Side-chain replacements in a minibinder against PyrR

The starting design was a 71-residue minibinder that sat with two of its strands and a loop against the bifunctional protein PyrR from Dehalococcoides mccartyi. All structures and outcomes here were computed by predicting each complex and evaluating its interface, and none was measured.

Target sequence: MAQKVILGAEDIRRTLARIAHEILERNQSSRDLVIIGMYTRGVPLANRLAENILRFEGLEIPVGTLDFSLYRDDLDSQRFHPTIKNTDIPFSINNKIVVLVDDVLFTGRSTRAAMDALIDYGRPKAIQLAVLVDRGHRELPVRADYIGKNIPSARDEKIKVRLTETDGQDEVLILDDEAGEV

Starting design: MRLETEFTLADGREVIAKLQDPNPESLMFWYYVEEDGEWAMGFRTIPNDDPDQSDAGVLAQIRAAAEELLR

Modelled complex:
């Protein structure tokens, strides 16, 4: 297995603190702000961002979880039993500034699916995107509003984000295509 | 028919704005802005200024909103 650590735990902590400050500044600490994590690893990142915002400004920002698997454009399954088990948005997104959070931005397909899921859920005032890593290789015209780190990588290299909540440790790795480990 | 408008910003960037599921209270729209040969998309909902306005009025309203947010 060949792997290279790009970001360690302290790097991730500082990066999420910076992104939280940027979210607050761009939105002028608006009470109409909500944060929604894209299942799976977007969820712990969203929670950490909300915790930073609470620490920095004393603002309790609603946090939700979005499972967008039924909105993927590469699925031609119209007759799924539509159980969205991982979606938990116990608040209205109408007229809210929604910050979608994910770990890696690649082709943009996941982001577009998440945005489509959101606008079926309600009528958000605006949708913003925060990602820990942007690796390029866009296939759709998606751009993140908040980027942790731009990591240029070959298309066949894999970027792995590990978070304490899901994987037991915080790190961002580049893996050789042959590595194949979870 | 799809309602969309195409225009050029004061700084020369090209924009396409496409109406999504309007209702009497609000106008939702996607917008696409061209920068350096690549497109970037966004999404906004704005209040509907006049529920009885024409299609041209709706397009003028979303164009004005896109111009302001991309300034």
């Amino acid at each position: 297995m060949a792997q290279k650590v790009i970001l360690g735990a302290e790097d991730i902590r500082r990066t999420l603190a910076r992104i939280a400050h940027e979210i607050l500044e761009r939105n002028q600490s608006s009470r109409d702000l909500v944060i929604i994590g894209m299942y799976t690893r977007g969820v712990p990142l969203a929670n950490r961002l909300a915790e930073n915002i609470l620490r920095f400004e004393g603002l309790e920002i609603p946090v939700g979880t979005l499972d967008f698997s039924l909105y993927r454009d590469d699925l031609d399954s119209q007759r799924f039993h539509p159980t969205i088990k991982n979606t938990d948005i116990p608040f209205s997104i109408n007229n809210k500034i929604v910050v979608l959070v994910d770990d890696v931005l690649f082709t943009g397909r996941s982001t577009r699916a998440a945005m489509d899921a959101l606008i079926d859920y309600g009528r958000p005032k605006a949708i913003q995107l925060a990602v820990l890593v942007d690796r390029g290789h866009r296939e759709l015209p998606v751009r993140a509003d908040y980027i942790g780190k731009n990591i240029p990588s070959a298309r066949d290299e894999k970027i792995k984000v590990r978070l304490t909540e899901t994987d037991g440790q915080d790190e961002v790795l580049i893996l050789d295509d042959e590595a194949g480990e979870v | 028919m799809r309602l969309e408008t195409e225009f050029t910003l004061a700084d020369g960037r090209e924009v396409i704005a496409k109406l999504q599921d309007p209702n009497p209270e609000s106008l939702m729209f996607w917008y696409y802005v061209e920068e350096d040969g690549e497109w970037a998309m966004g999404f906004r909902t704005i209040p509907n200024d006049d529920p009885d306005q024409s299609d041209a009025g709706v397009l003028a309203q979303i164009r004005a909103a896109a111009e302001e947010l991309l300034r």

The binder's fourth strand made backbone hydrogen bonds from Met41 to target Pro141 and from Thr45 to target Lys125. Binder Trp30, Met41 and Phe43 covered a largely nonpolar patch that included target Met115, Ile119, Pro124 and Ile127. On one flank, binder Asp21, Ser26 and Met28 gathered around target Arg123. On the other, binder Glu35 formed a salt bridge with target Arg143. Each variant was compared with its parent sequence, the best design up to that point.

1. The first variant put alanine in place of Asn23, a loop residue that grazed target Arg123, and arginine in place of Ala40, which rested against target Arg143 from the fourth strand. The modelled interaction got stronger, and this became the parent sequence. Ala23 still only brushed Arg123, while Arg40 lay against Arg143 despite their shared positive charge. These contacts did not explain the gain, and neither replacement could be credited alone.

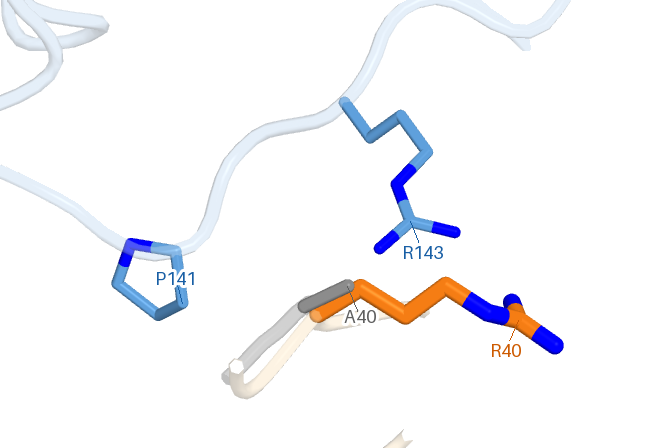
Arginine (orange) in place of Ala40 (gray), with target Pro141 and Arg143 in blue. Each close-up shows one of several predicted models, with close polar atoms joined by dashes; some don't hold up in repeat predictions, and the text doesn't count them.

2. Next came methionine in place of Arg40, the residue lying beside target Arg143. This scored below the parent sequence. Met40 kept the packing and removed the like-charge pairing, which suggests that repulsion was costing little at this spot, although the contacts did not show why arginine did better.

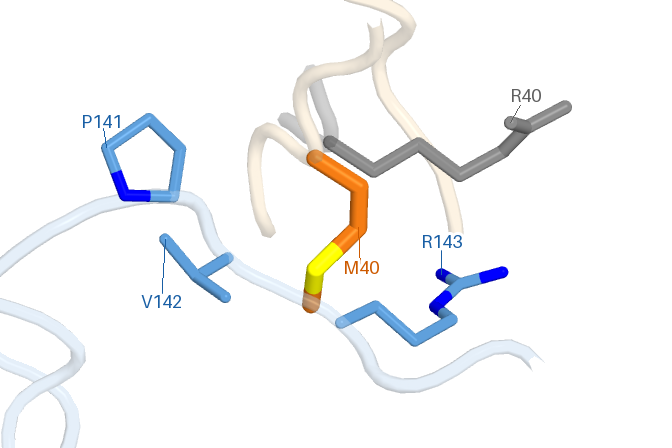
Methionine in place of Arg40, with target Pro141, Val142 and Arg143.

3. Methionine was tried in place of Trp30, whose ring reached from the third strand to target Arg112, Met115 and Ile119. Predicted affinity was far lower, and the binder could not be placed reliably. A slim, flexible chain probably could not cover this helical surface as the broad indole had.

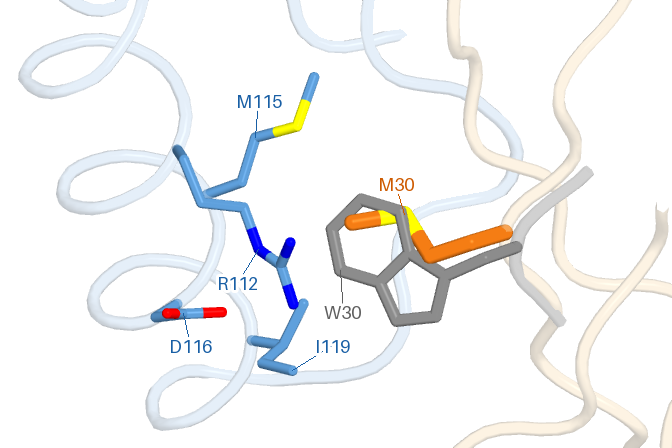
Methionine in place of Trp30, with target Arg112, Met115, Asp116 and Ile119.

4. Arginine in place of Glu35 reversed the charge of the third-strand residue that paired with target Arg143. The replacement was predicted to impair binding. Arg35 found no lasting contact with the target, so the lost salt bridge was the likely cost.

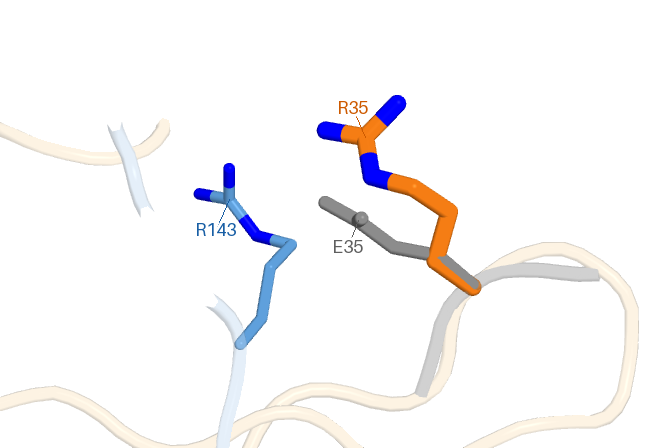
Arginine in place of Glu35, with target Arg143.

5. This variant had tyrosine in place of Met28, a third-strand residue that leaned on target Ile119 and Arg123 in the parent sequence. It was strongly disfavored by the calculation and gave no dependable binding mode. A rigid ring may have been too bulky for a space that methionine could bend into.

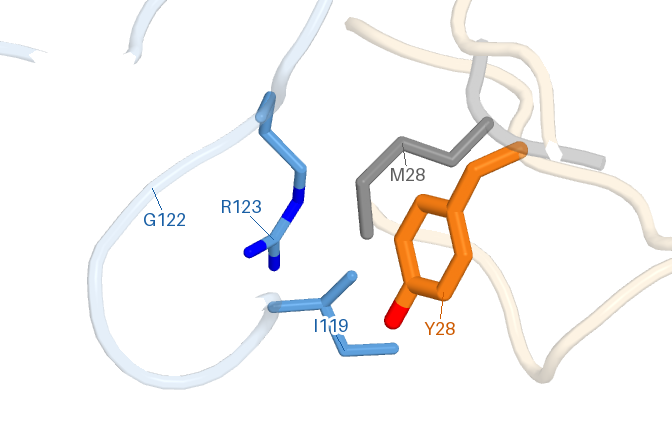
Tyrosine in place of Met28, with target Ile119, Gly122 and Arg123.

6. Lysine went in place of Arg44, which sat against target Ala126 from the fourth strand. The modelled interaction got weaker. Lys44 only skimmed target Lys125 and Ala126, although binder Thr45 gained packing against Lys125. Since the charge was unchanged, arginine's longer reach or flat end probably mattered.

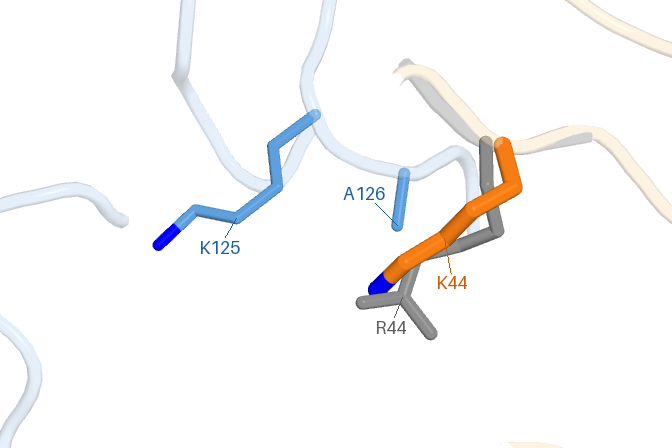
Lysine in place of Arg44, with target Lys125 and Ala126.

7. Tyrosine in place of Met41 came with asparagine in place of Arg44. Met41 had nestled among target Arg112, Met115, Pro141 and Val142, and Arg44 had touched target Ala126. The pair scored far below the parent sequence, leaving the binder's position uncertain. The ring may have pushed the strand away from its backbone bond with Pro141, but the shorter residue at 44 could also have contributed.

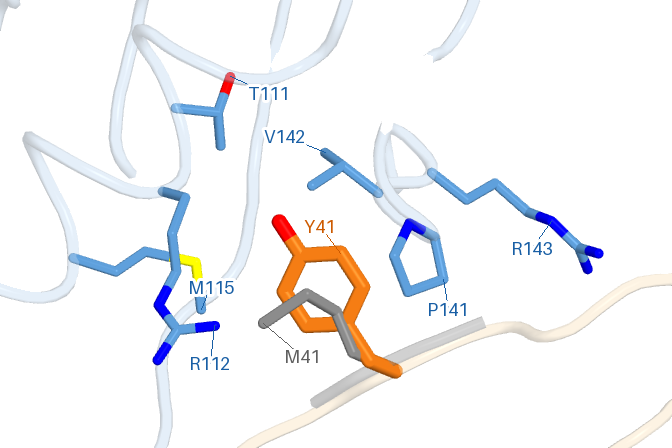
Tyrosine in place of Met41, overlaid on the parent's pose, with target Thr111, Arg112, Met115, Pro141, Val142 and Arg143.

8. Valine in place of Glu35 and threonine in place of Arg40 changed both the salt-bridge partner and the packing neighbor of target Arg143. Predicted affinity was much lower, and no convincing complex emerged. These short, neutral side chains plausibly left Arg143 without a partner, though their separate effects were unknown.

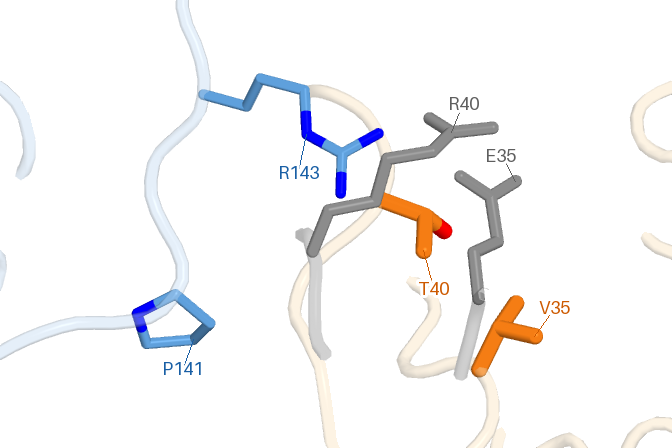
Threonine in place of Arg40 and valine in place of Glu35, overlaid on the parent's pose, with target Pro141 and Arg143.

9. On the third strand, asparagine went in place of both Ser26 and Tyr32. Ser26 had hydrogen-bonded to target Arg123, and Tyr32 had rested on target Pro141. The modelled interaction got far weaker, with no settled placement. Altered hydrogen-bond geometry, loss of the ring against proline, or both could have been responsible.

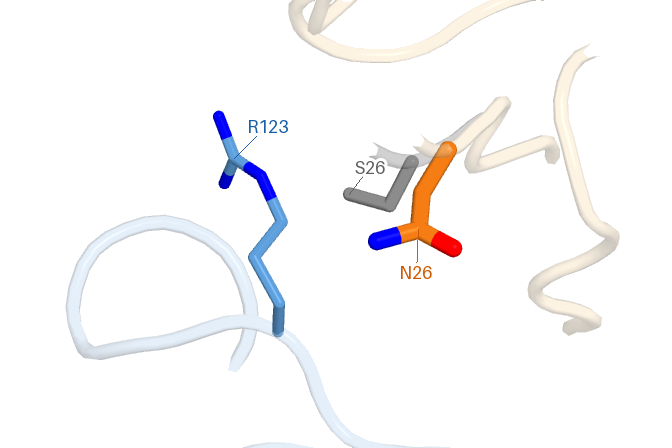
Asparagine in place of Ser26, with target Arg123.

10. Tyrosine in place of Phe43 added a hydroxyl to the fourth-strand ring that sat among target Ile119, Pro124 and Ile127. This was predicted to impair binding severely, and the complex could not be modelled with confidence. The nonpolar pocket probably had neither room nor a hydrogen-bond partner for the extra group.

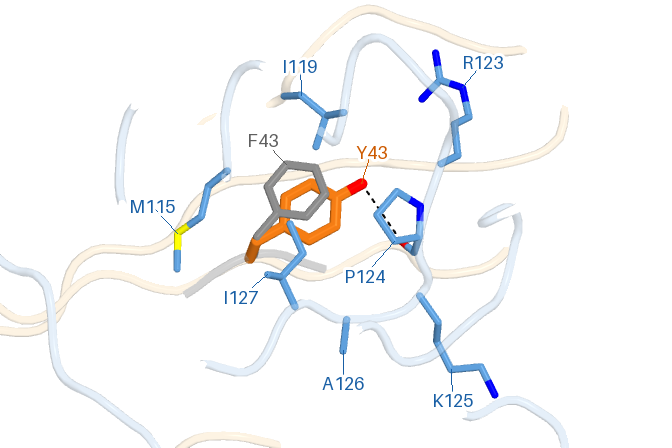
Tyrosine in place of Phe43, with target Met115, Ile119, Arg123, Pro124, Lys125, Ala126 and Ile127.

11. Glutamine in place of Pro22 was combined with glutamate in place of Thr45. The loop proline had only glanced off target Arg123, whereas Thr45 had pressed against it and hydrogen-bonded to the target backbone at Pro124 and Lys125. The calculation heavily disfavored this variant and gave no trustworthy pose. Losing the threonine hydroxyl was one plausible cause, and a looser loop another.

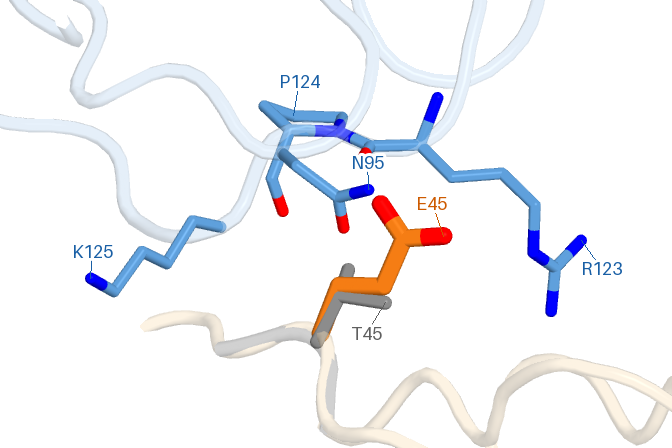
Glutamate in place of Thr45, overlaid on the parent's pose, with target Asn95, Arg123, Pro124 and Lys125.

12. This variant carried alanine in place of Ser26, a hydrogen-bond partner of target Arg123, and aspartate in place of Glu35, the salt-bridge partner of target Arg143. It scored far below the parent sequence, and its docking was unresolved. Alanine lacks the hydroxyl and aspartate has less reach, so either flank, or both, may have suffered.

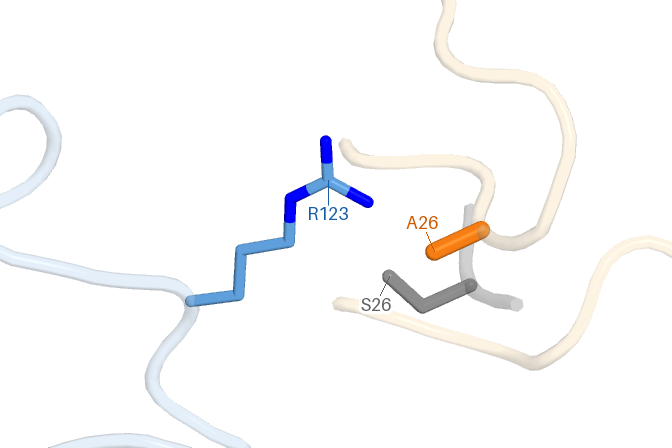
Alanine in place of Ser26, with target Arg123.

13. Tryptophan went in place of Met28, which had touched target Ile119 and Arg123, and lysine in place of Phe43, which had contacted target Ile119, Pro124 and Ile127. Predicted affinity was far lower, with no well-defined complex. Burying a charge in a nonpolar pocket was probably costly, and the bulk at 28 may have added to that.

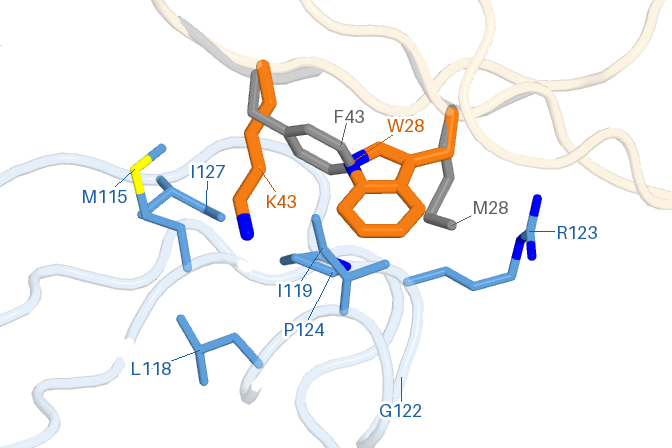
Lysine in place of Phe43 and tryptophan in place of Met28, overlaid on the parent's pose, with target Met115, Leu118, Ile119, Gly122, Arg123, Pro124 and Ile127.

14. Glutamine was tried in place of Asp21, a loop residue whose backbone hydrogen-bonded to target Arg123. The modelled interaction got much weaker, and the binder had no reliable orientation. A backbone contact alone did not explain this. The aspartate may have shaped the loop or supplied useful negative charge near the arginine.

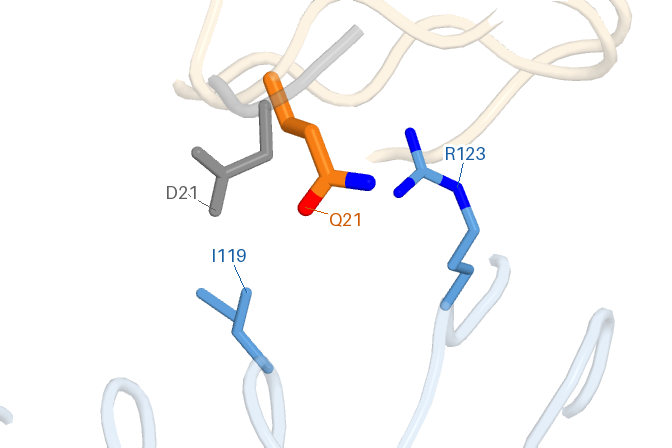
Glutamine in place of Asp21, overlaid on the parent's pose, with target Ile119 and Arg123.

15. Valine in place of Ala23 enlarged a loop residue that had just reached target Arg123. The variant was disfavored by the calculation. Val23 actually made fuller contact with Arg123, so contact alone did not account for the result. Its branched side chain may have suited the loop's conformation less well.

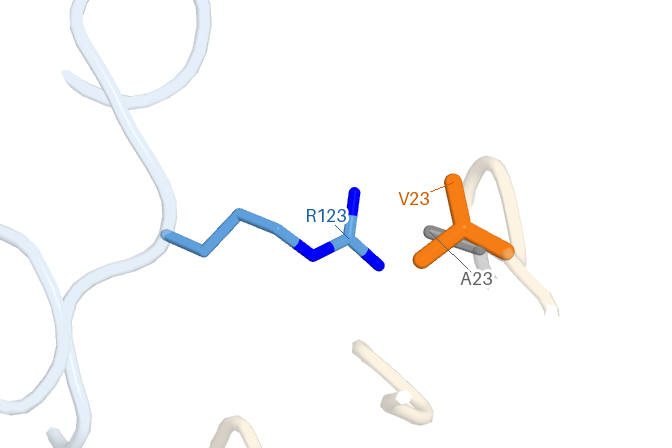
Valine in place of Ala23, with target Arg123.

16. Leucine went in place of Phe43, in the pocket lined by target Ile119, Pro124 and Ile127. This was predicted to improve binding greatly, and it became the parent sequence. Leu43 kept the same neighbors, and binder Thr45 gained a backbone-to-backbone hydrogen bond with target Pro124. The smaller nonpolar side chain probably filled the pocket while letting the strand settle closer.

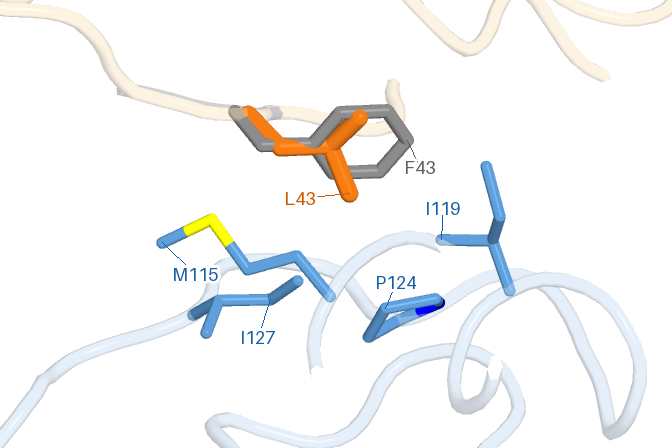
Leucine in place of Phe43, with target Met115, Ile119, Pro124 and Ile127.

17. Tryptophan in place of Met28 was paired with aspartate in place of Thr45. Met28 had lain against target Ile119 and Arg123, while Thr45 had touched Arg123 and bonded to the target backbone at Pro124 and Lys125. The variant scored far below the new parent sequence and could not be positioned with any certainty. Crowding at 28 and loss of the hydroxyl donor at 45 were both plausible causes.

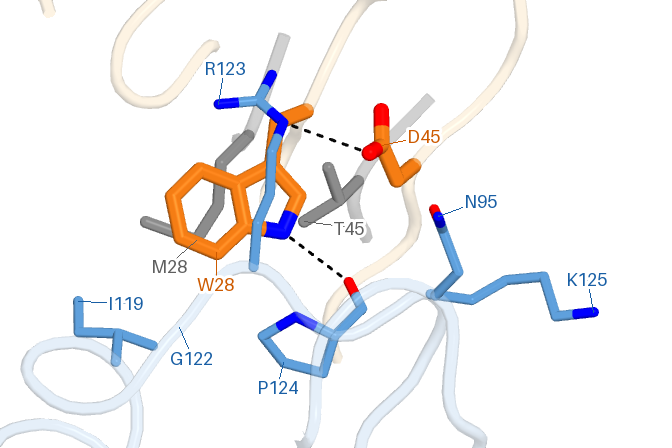
Tryptophan in place of Met28 and aspartate in place of Thr45, with target Asn95, Ile119, Gly122, Arg123, Pro124 and Lys125.

The best design overall was variant 16, with alanine in place of Asn23, arginine in place of Ala40 and leucine in place of Phe43. Its interface was confidently modelled, and its predicted affinity was far higher than that of the starting design.

Final sequence: MRLETEFTLADGREVIAKLQDPAPESLMFWYYVEEDGEWRMGLRTIPNDDPDQSDAGVLAQIRAAAEELLR

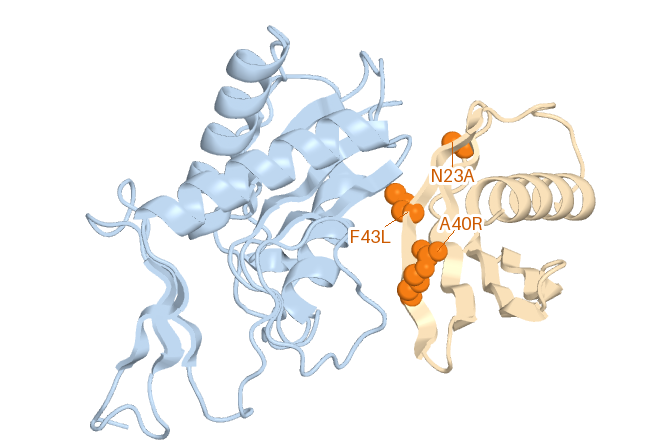
The final complex, with the target in pale blue, the binder in pale orange and the side chains that differ from the start as orange spheres.

For this target, the predictions favored a binder strand held by backbone hydrogen bonds to target Pro124, Lys125 and Pro141, with well-fitted nonpolar side chains over the neighboring patch. On the binder, that meant a compact leucine at 43, a broad tryptophan at 30 and a flexible methionine at 28. Around this core they favored Asp21 and a small Ala23 near target Arg123, an acidic Glu35 and a long Arg40 beside target Arg143, and Arg44 against target Ala126. Binder Ser26, Tyr32, Met41 and Thr45 also looked worth keeping, though they were only changed alongside other residues.

The predictions disfavored bulky rings at binder position 28, polar or charged groups at 43, a slimmer side chain at 30 and charge reversal at 35. Even conservative replacements, such as tyrosine for phenylalanine at 43 or lysine for arginine at 44, lowered predicted affinity.